# Variants of a minibinder against a Nudix hydrolase domain-containing protein

The target is a Nudix hydrolase domain-containing protein from the Terrabacteria group.

Target sequence: MVVSAGLLLHRTGPSGPEVFLAHMGGPFWRNRPRAWSIPKGLVEAGEQPDATALREFAEEIGVPAPVGAADLTDLGEFRQASGKRVRVFAAAASGFSVDTVRSNTVRLELPRGSGRFVEVPEVDDARWVGVDQARELVVAGQVPALDALVALGS

Starting binder sequence: MTRQEELIQLMDDTAFDIQSDAFSIARQNGGRGLVLVHFEPGPDGVSVDLPMTISPELSPKNAESVEAMAARFFELQGELREERRKAQ

Predicted starting complex, target first:
Amino acid sequence: MVVSAGLLLHRTGPSGPEVFLAHMGGPFWRNRPRAWSIPKGLVEAGEQPDATALREFAEEIGVPAPVGAADLTDLGEFRQASGKRVRVFAAAASGFSVDTVRSNTVRLELPRGSGRFVEVPEVDDARWVGVDQARELVVAGQVPALDALVALGS
Amino acid sequence: MTRQEELIQLMDDTAFDIQSDAFSIARQNGGRGLVLVHFEPGPDGVSVDLPMTISPELSPKNAESVEAMAARFFELQGELREERRKAQ
Repeated sequence: MVVSAGLLLHRTGPSGPEVFLAHMGGPFWRNRPRAWSIPKGLVEAGEQPDATALREFAEEIGVPAPVGAADLTDLGEFRQASGKRVRVFAAAASGFSVDTVRSNTVRLELPRGSGRFVEVPEVDDARWVGVDQARELVVAGQVPALDALVALGS
Repeated sequence: MTRQEELIQLMDDTAFDIQSDAFSIARQNGGRGLVLVHFEPGPDGVSVDLPMTISPELSPKNAESVEAMAARFFELQGELREERRKAQ
């Protein structure tokens, strides 16, 4: 199974710790529970997972990650329901904000064979979320990564 | 959480990973090789039209990975159908 790497930004918010999450694009996910994720993507051949985490953040969110490799804490690898392994790196980013996500899009033929196309962004929203709320919003397999982050700040 | 609810969540999470990986793969292939996953949730189950059309530009390793996640999804779907059969 190919491996992904993700960047879990965190900060101290007015009501406690917050993490930066991305929402999966496309019409299916609009009303689904647990459609948020740590920004992440596939590790490419010859690429180190920490470099992947930084690259994928920039590609998915549309702005450079506000941290560099020296700022990352490796939280380890977490298995998701699909069997996928995700390496998660944490970093503090108190001054970072994004007004509008500008993620890459793909064109999907919907219905299939119809000649009608819609543009679907990879990420259609991204925001800071309190950690307690994040546990309810992320793909369930990512909750242990959130718990690992909280354990570090204790 | 009931076993049925658990299986639905696992299916959603698997579908999420398929779509996430499909986007990463499409970026690596210049927008080619997108795997479209169609999911229709219902009160008594999940209907899926999982398109297994794989772009010819998709590497064998990436194709194998997507196929493995699809197999996992259908395994979970079979478990959900069995759980519903027992409940009826």

All structures and binding effects described here are predicted by computation, and none has been measured at the bench.

Trial 1. F39L leaves predicted binding about where it is, so the starting design remains the parent. On the binder's first strand, F39 rests against target F28, while leucine reaches both F28 and W29. An aliphatic side chain seems to serve this aromatic patch about as well as a ring.

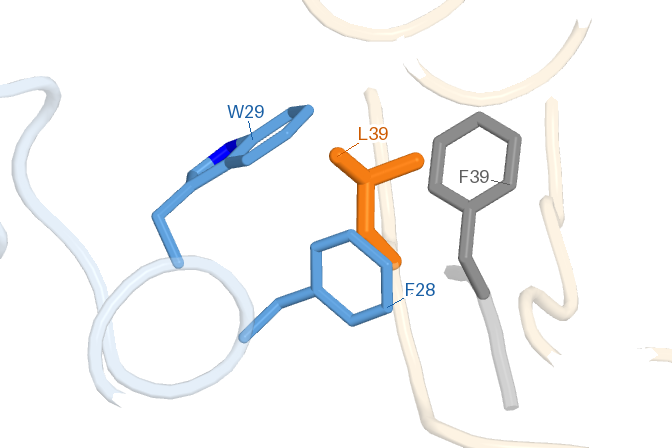
F39L beside target F28 and W29, with the old side chain in gray, the new one in orange and target residues in blue. The close-ups each come from a single predicted structure, whose polar contacts are dashed; the description keeps to bonds found in a majority of the models.

Trial 2. With G33Q, the design is predicted to bind more tightly and becomes the parent. The loop glycine has no lasting contact with the target, whereas glutamine lies against target R107 and hydrogen bonds to its backbone. Binder S24 also gains a hydrogen bond to the backbone of target L42. These additions apparently outweigh the packing lost between binder F23 and target P121, and between binder L36 and target L108.

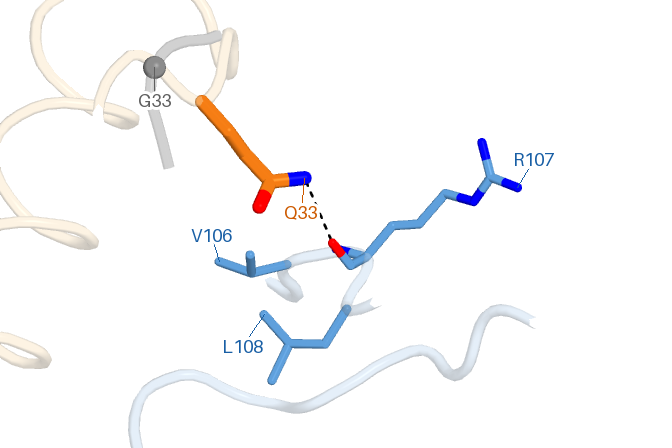
G33Q with target V106, R107 and L108.

Trial 3. S24N is predicted to bind much like the parent and is not kept. From the first helix, asparagine preserves serine's packing and backbone hydrogen bond with target L42, and adds contact with target G41 and a hydrogen bond to E122. Binder H38, however, loses its bond to the backbone of target E109, so gains and losses may cancel.

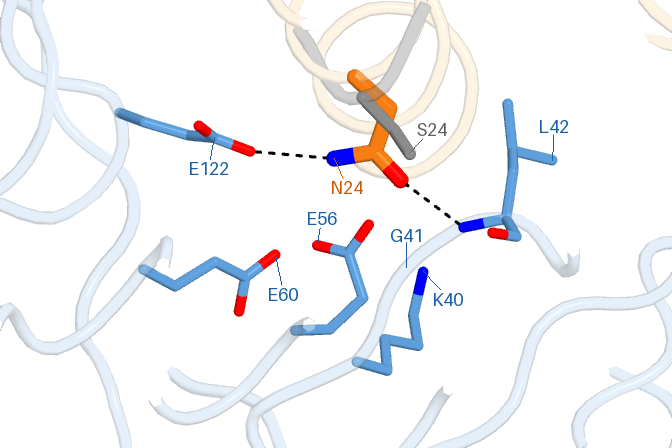
S24N among target K40, G41, L42, E56, E60 and E122.

Trial 4. A15L gives a design predicted to bind more tightly, and the mutation is carried forward. Alanine on the first helix touches only target W29, but leucine spans F28 and W29, plausibly burying more of their nonpolar surface. Binder E40, P41 and P43 also pick up contacts with target R112, P27 and R32, respectively, so the benefit may not all be local.

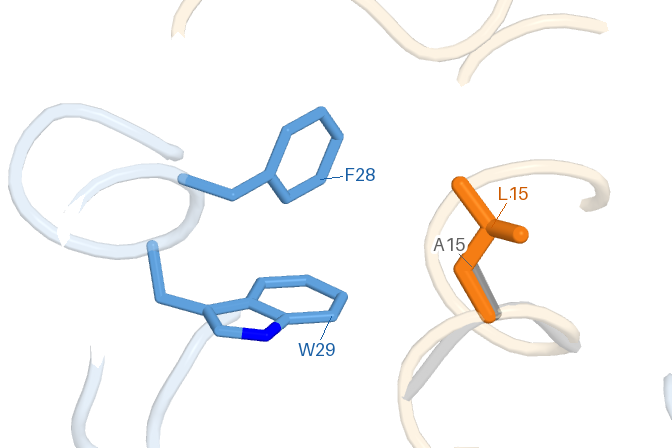
A15L beside target F28 and W29.

Trial 5. F39L and P51R together are predicted to bind more tightly, and both enter the parent. Binder position 39 contacts target F28 and W29 before and after. On the second strand, arginine packs against target R112 where proline had no steady partner. That brings two positive charges close, though arginines can stack despite their charge. The neutral result for F39L in trial 1 points toward P51R, but the parent has since changed, so neither mutation can take sole credit. Elsewhere, binder D13 gains contacts with target A140 and G141, while binder L15 loses target F28.

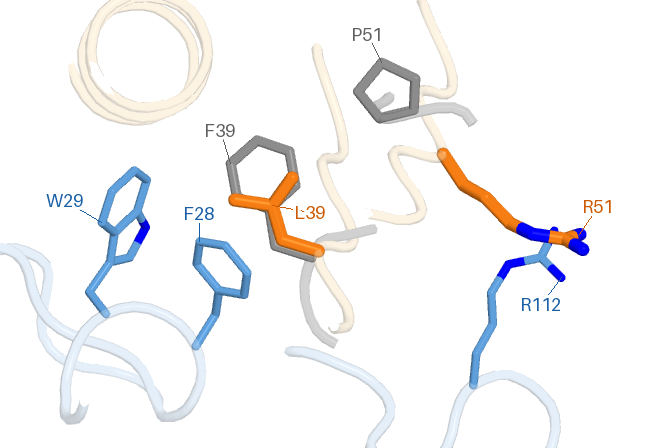
F39L and P51R with target F28, W29 and R112.

Trial 6. H38F is predicted to bind far more weakly, and the parent stands. Histidine on the first strand lies against target L108 and R112 and hydrogen bonds to the backbone of E109. Phenylalanine retains only the R112 contact. Its ring has no nitrogen to make that bond, which suggests that aromatic bulk alone is insufficient here.

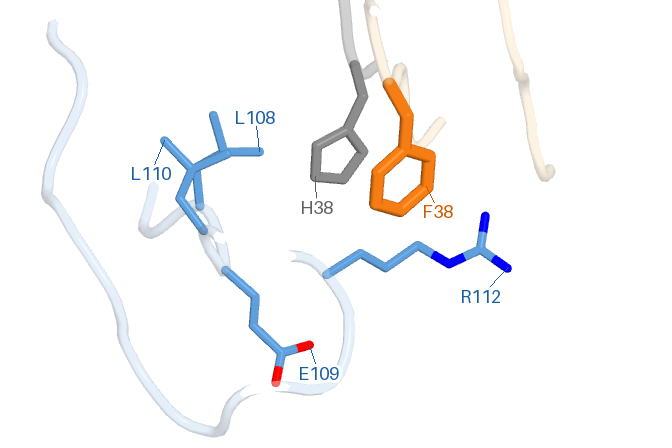
H38F with target L108, E109, L110 and R112.

Trial 7. The reversal L15A makes little difference to predicted binding, and leucine stays. Alanine only grazes target W29, against which leucine packs. The contrast with trial 4 may arise because L15 no longer reaches target F28 in this parent and so has less to lose. New contacts from binder P41 to target F28 and from binder V46 to target R32 may also compensate.

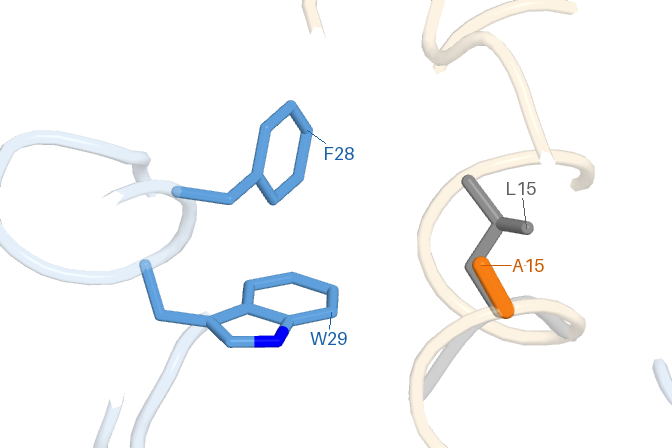
L15A beside target F28 and W29.

Trial 8. Carrying D17K and Q19Y, the binder is predicted to bind far more weakly, so both are dropped. D17, on the first helix, forms a salt bridge with target K40 and a hydrogen bond with S82. Lysine loses both and puts a positive charge near K40, although it finds a hydrogen bond to target S4. The salt bridge from binder D21 to target K84 also disappears. Tyrosine at 19 keeps glutamine's packing against target M24 and W29. Charge reversal is the likelier cause, but the two mutations are not tested separately.

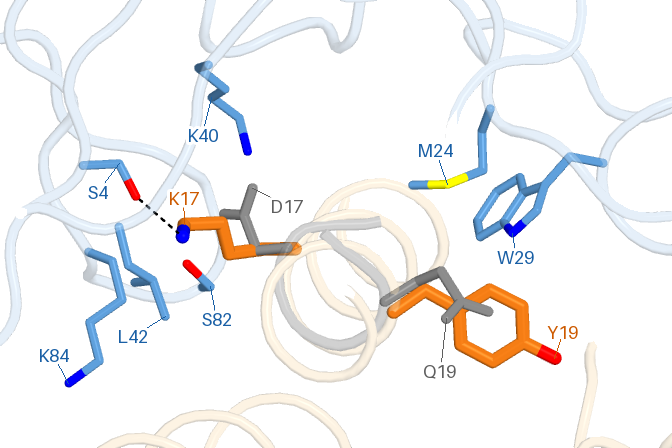
D17K and Q19Y among target S4, M24, W29, K40, L42, S82 and K84.

Trial 9. The pair I25Y and V48W is predicted to bind more weakly and is set aside. Tyrosine on the first helix meets target L42, as isoleucine does. On the second strand, tryptophan keeps valine's contact with target F28, bonds to its backbone and reaches R32. These local contacts do not explain the decline. The added bulk may shift the binder, since its D13 loses target A140 and G141, but neither mutation can be singled out.

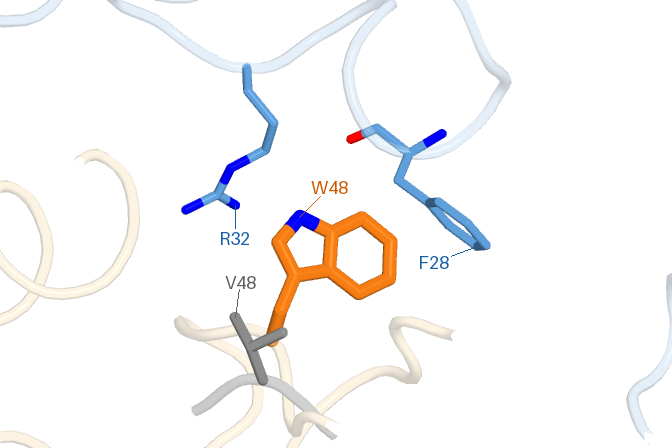
V48W beside target F28 and R32.

Trial 10. With H38E, the design is predicted to bind more weakly, so histidine stays. Glutamate holds none of histidine's contacts with target L108, E109 or R112, even though its charge might seem to suit the arginine. Taken with H38F, this suggests that the site wants packing and hydrogen bonding from the same side chain.

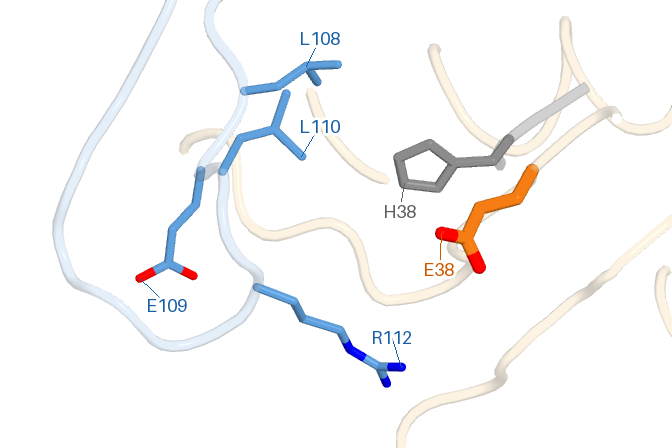
H38E with target L108, E109, L110 and R112.

Trial 11. Predicted binding is essentially unchanged by L10D, which is not adopted. Leucine and aspartate both touch target A81 from the first helix, so this contact appears not to depend on a hydrophobic side chain.

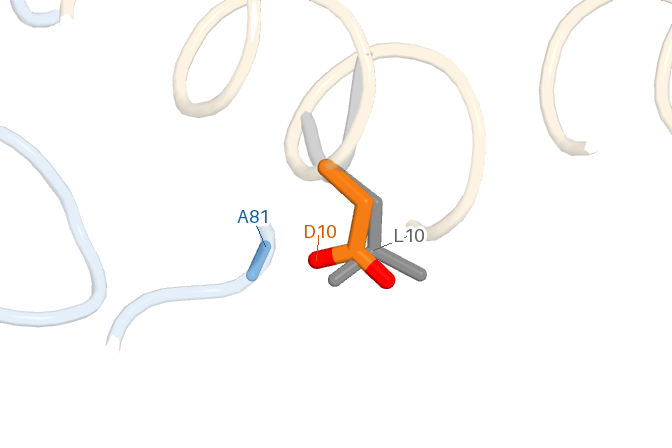
L10D beside target A81.

Trial 12. S65F is predicted to bind about as tightly as the parent, which keeps its serine. On the second helix, serine touches target V2, and phenylalanine extends to K84 as well. Contacts shift along the first helix, where binder S20 loses its hydrogen bond to target K40, perhaps offsetting the extra packing.

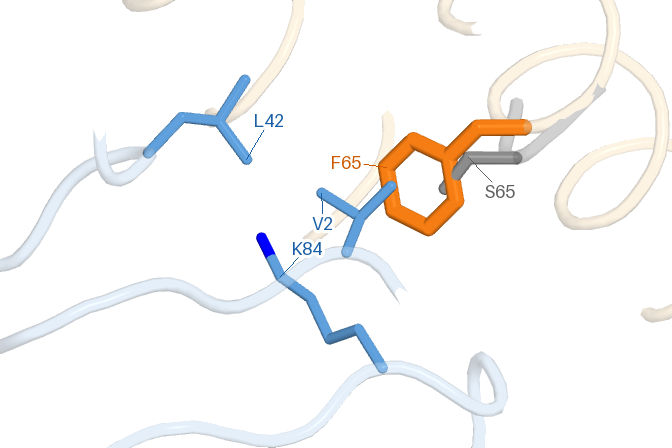
S65F with target V2, L42 and K84.

Trial 13. Combining P41I and N62M has no clear effect on predicted binding, and neither is retained. Isoleucine on the first strand settles against target F28, which proline only brushes. Methionine on the second helix meets target V2 and L42, where asparagine scarcely reaches V2. The contacts leave it unclear why fuller packing brings no gain.

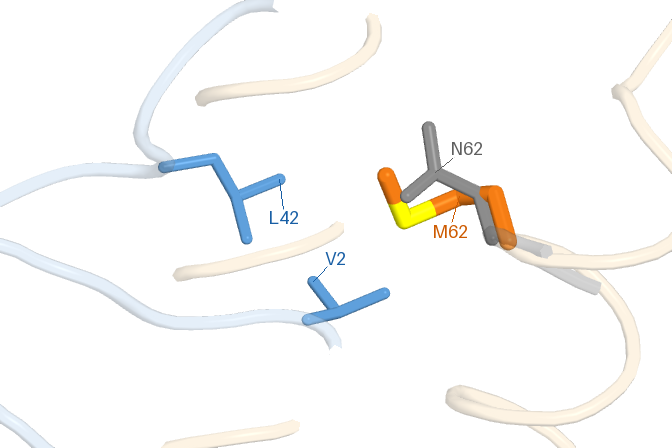
N62M beside target V2 and L42.

Trial 14. L10Q is predicted to bind on a par with the parent, so leucine remains. Glutamine touches target A81 just as leucine does. With nonpolar, acidic and neutral polar side chains faring alike, binder position 10 looks tolerant.

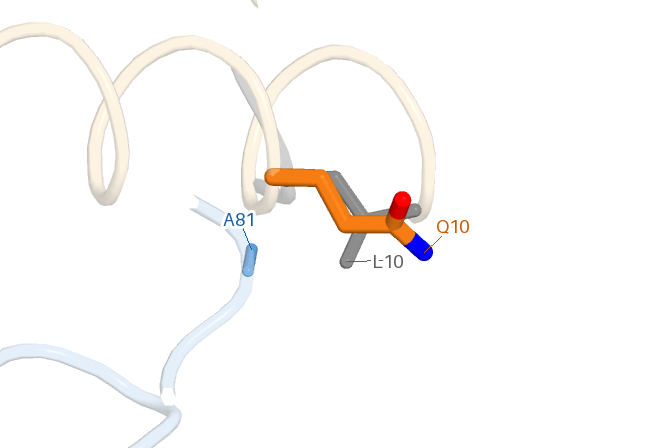
L10Q beside target A81.

Trial 15. Q19M with Q33Y is predicted to bind far more weakly, and the parent is retained. Methionine on the first helix keeps target W29 but loses M24. In the loop, tyrosine still touches target V106 but lacks glutamine's hydrogen bond to the R107 backbone. Trial 2 suggests that this bond matters, although either mutation could contribute, and binder D13 also loses contacts with target A140 and G141.

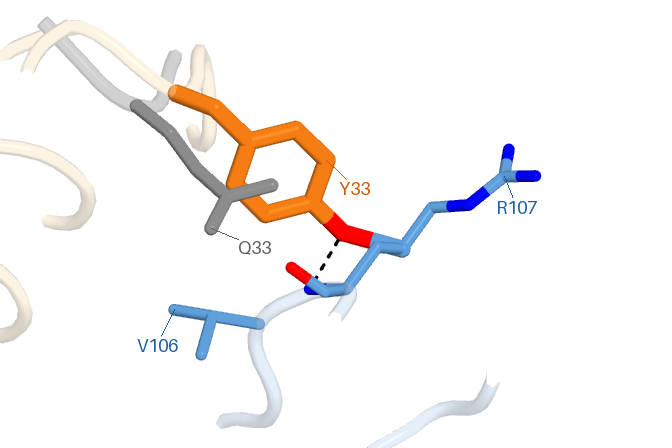
Q33Y beside target V106 and R107.

The best design in the series is the parent from trial 5, which carries A15L, G33Q, F39L and P51R and is predicted to bind far more tightly than the start.

Final binder sequence: MTRQEELIQLMDDTLFDIQSDAFSIARQNGGRQLVLVHLEPGPDGVSVDLRMTISPELSPKNAESVEAMAARFFELQGELREERRKAQ

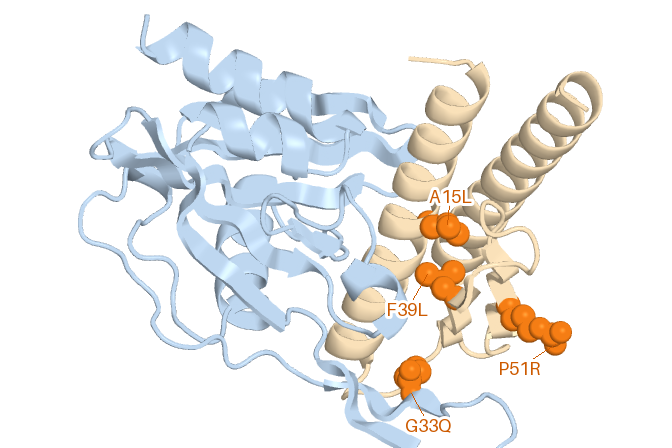
The final complex, with the target in pale blue, the binder in pale orange and side chains that differ from the start as orange spheres.

Against this target, the predictions favor a first helix with well-matched charges. Binder D12, D17 and D21 pair with target R32, K40 and K84, respectively, while binder R27 meets target E56, E59, E60 and E122. Among these binder positions, only 17 is varied. Nonpolar side chains at binder 15, 16, 39 and 48 cover the target patch formed by M24, F28 and W29, although the value of leucine at 15 depends on the parent.

The predictions also favor side chains that both pack and hydrogen bond along the target strand from V106 to E109, namely glutamine at binder 33 and histidine at 38. Arginine at binder 51 is favored in combination with leucine at 39. Binder position 10 is permissive, and extra contacts at 24, 41, 62 and 65 bring no predicted gain. The changes to avoid are phenylalanine or glutamate at 38 and the pairs D17K with Q19Y, I25Y with V48W, and Q19M with Q33Y.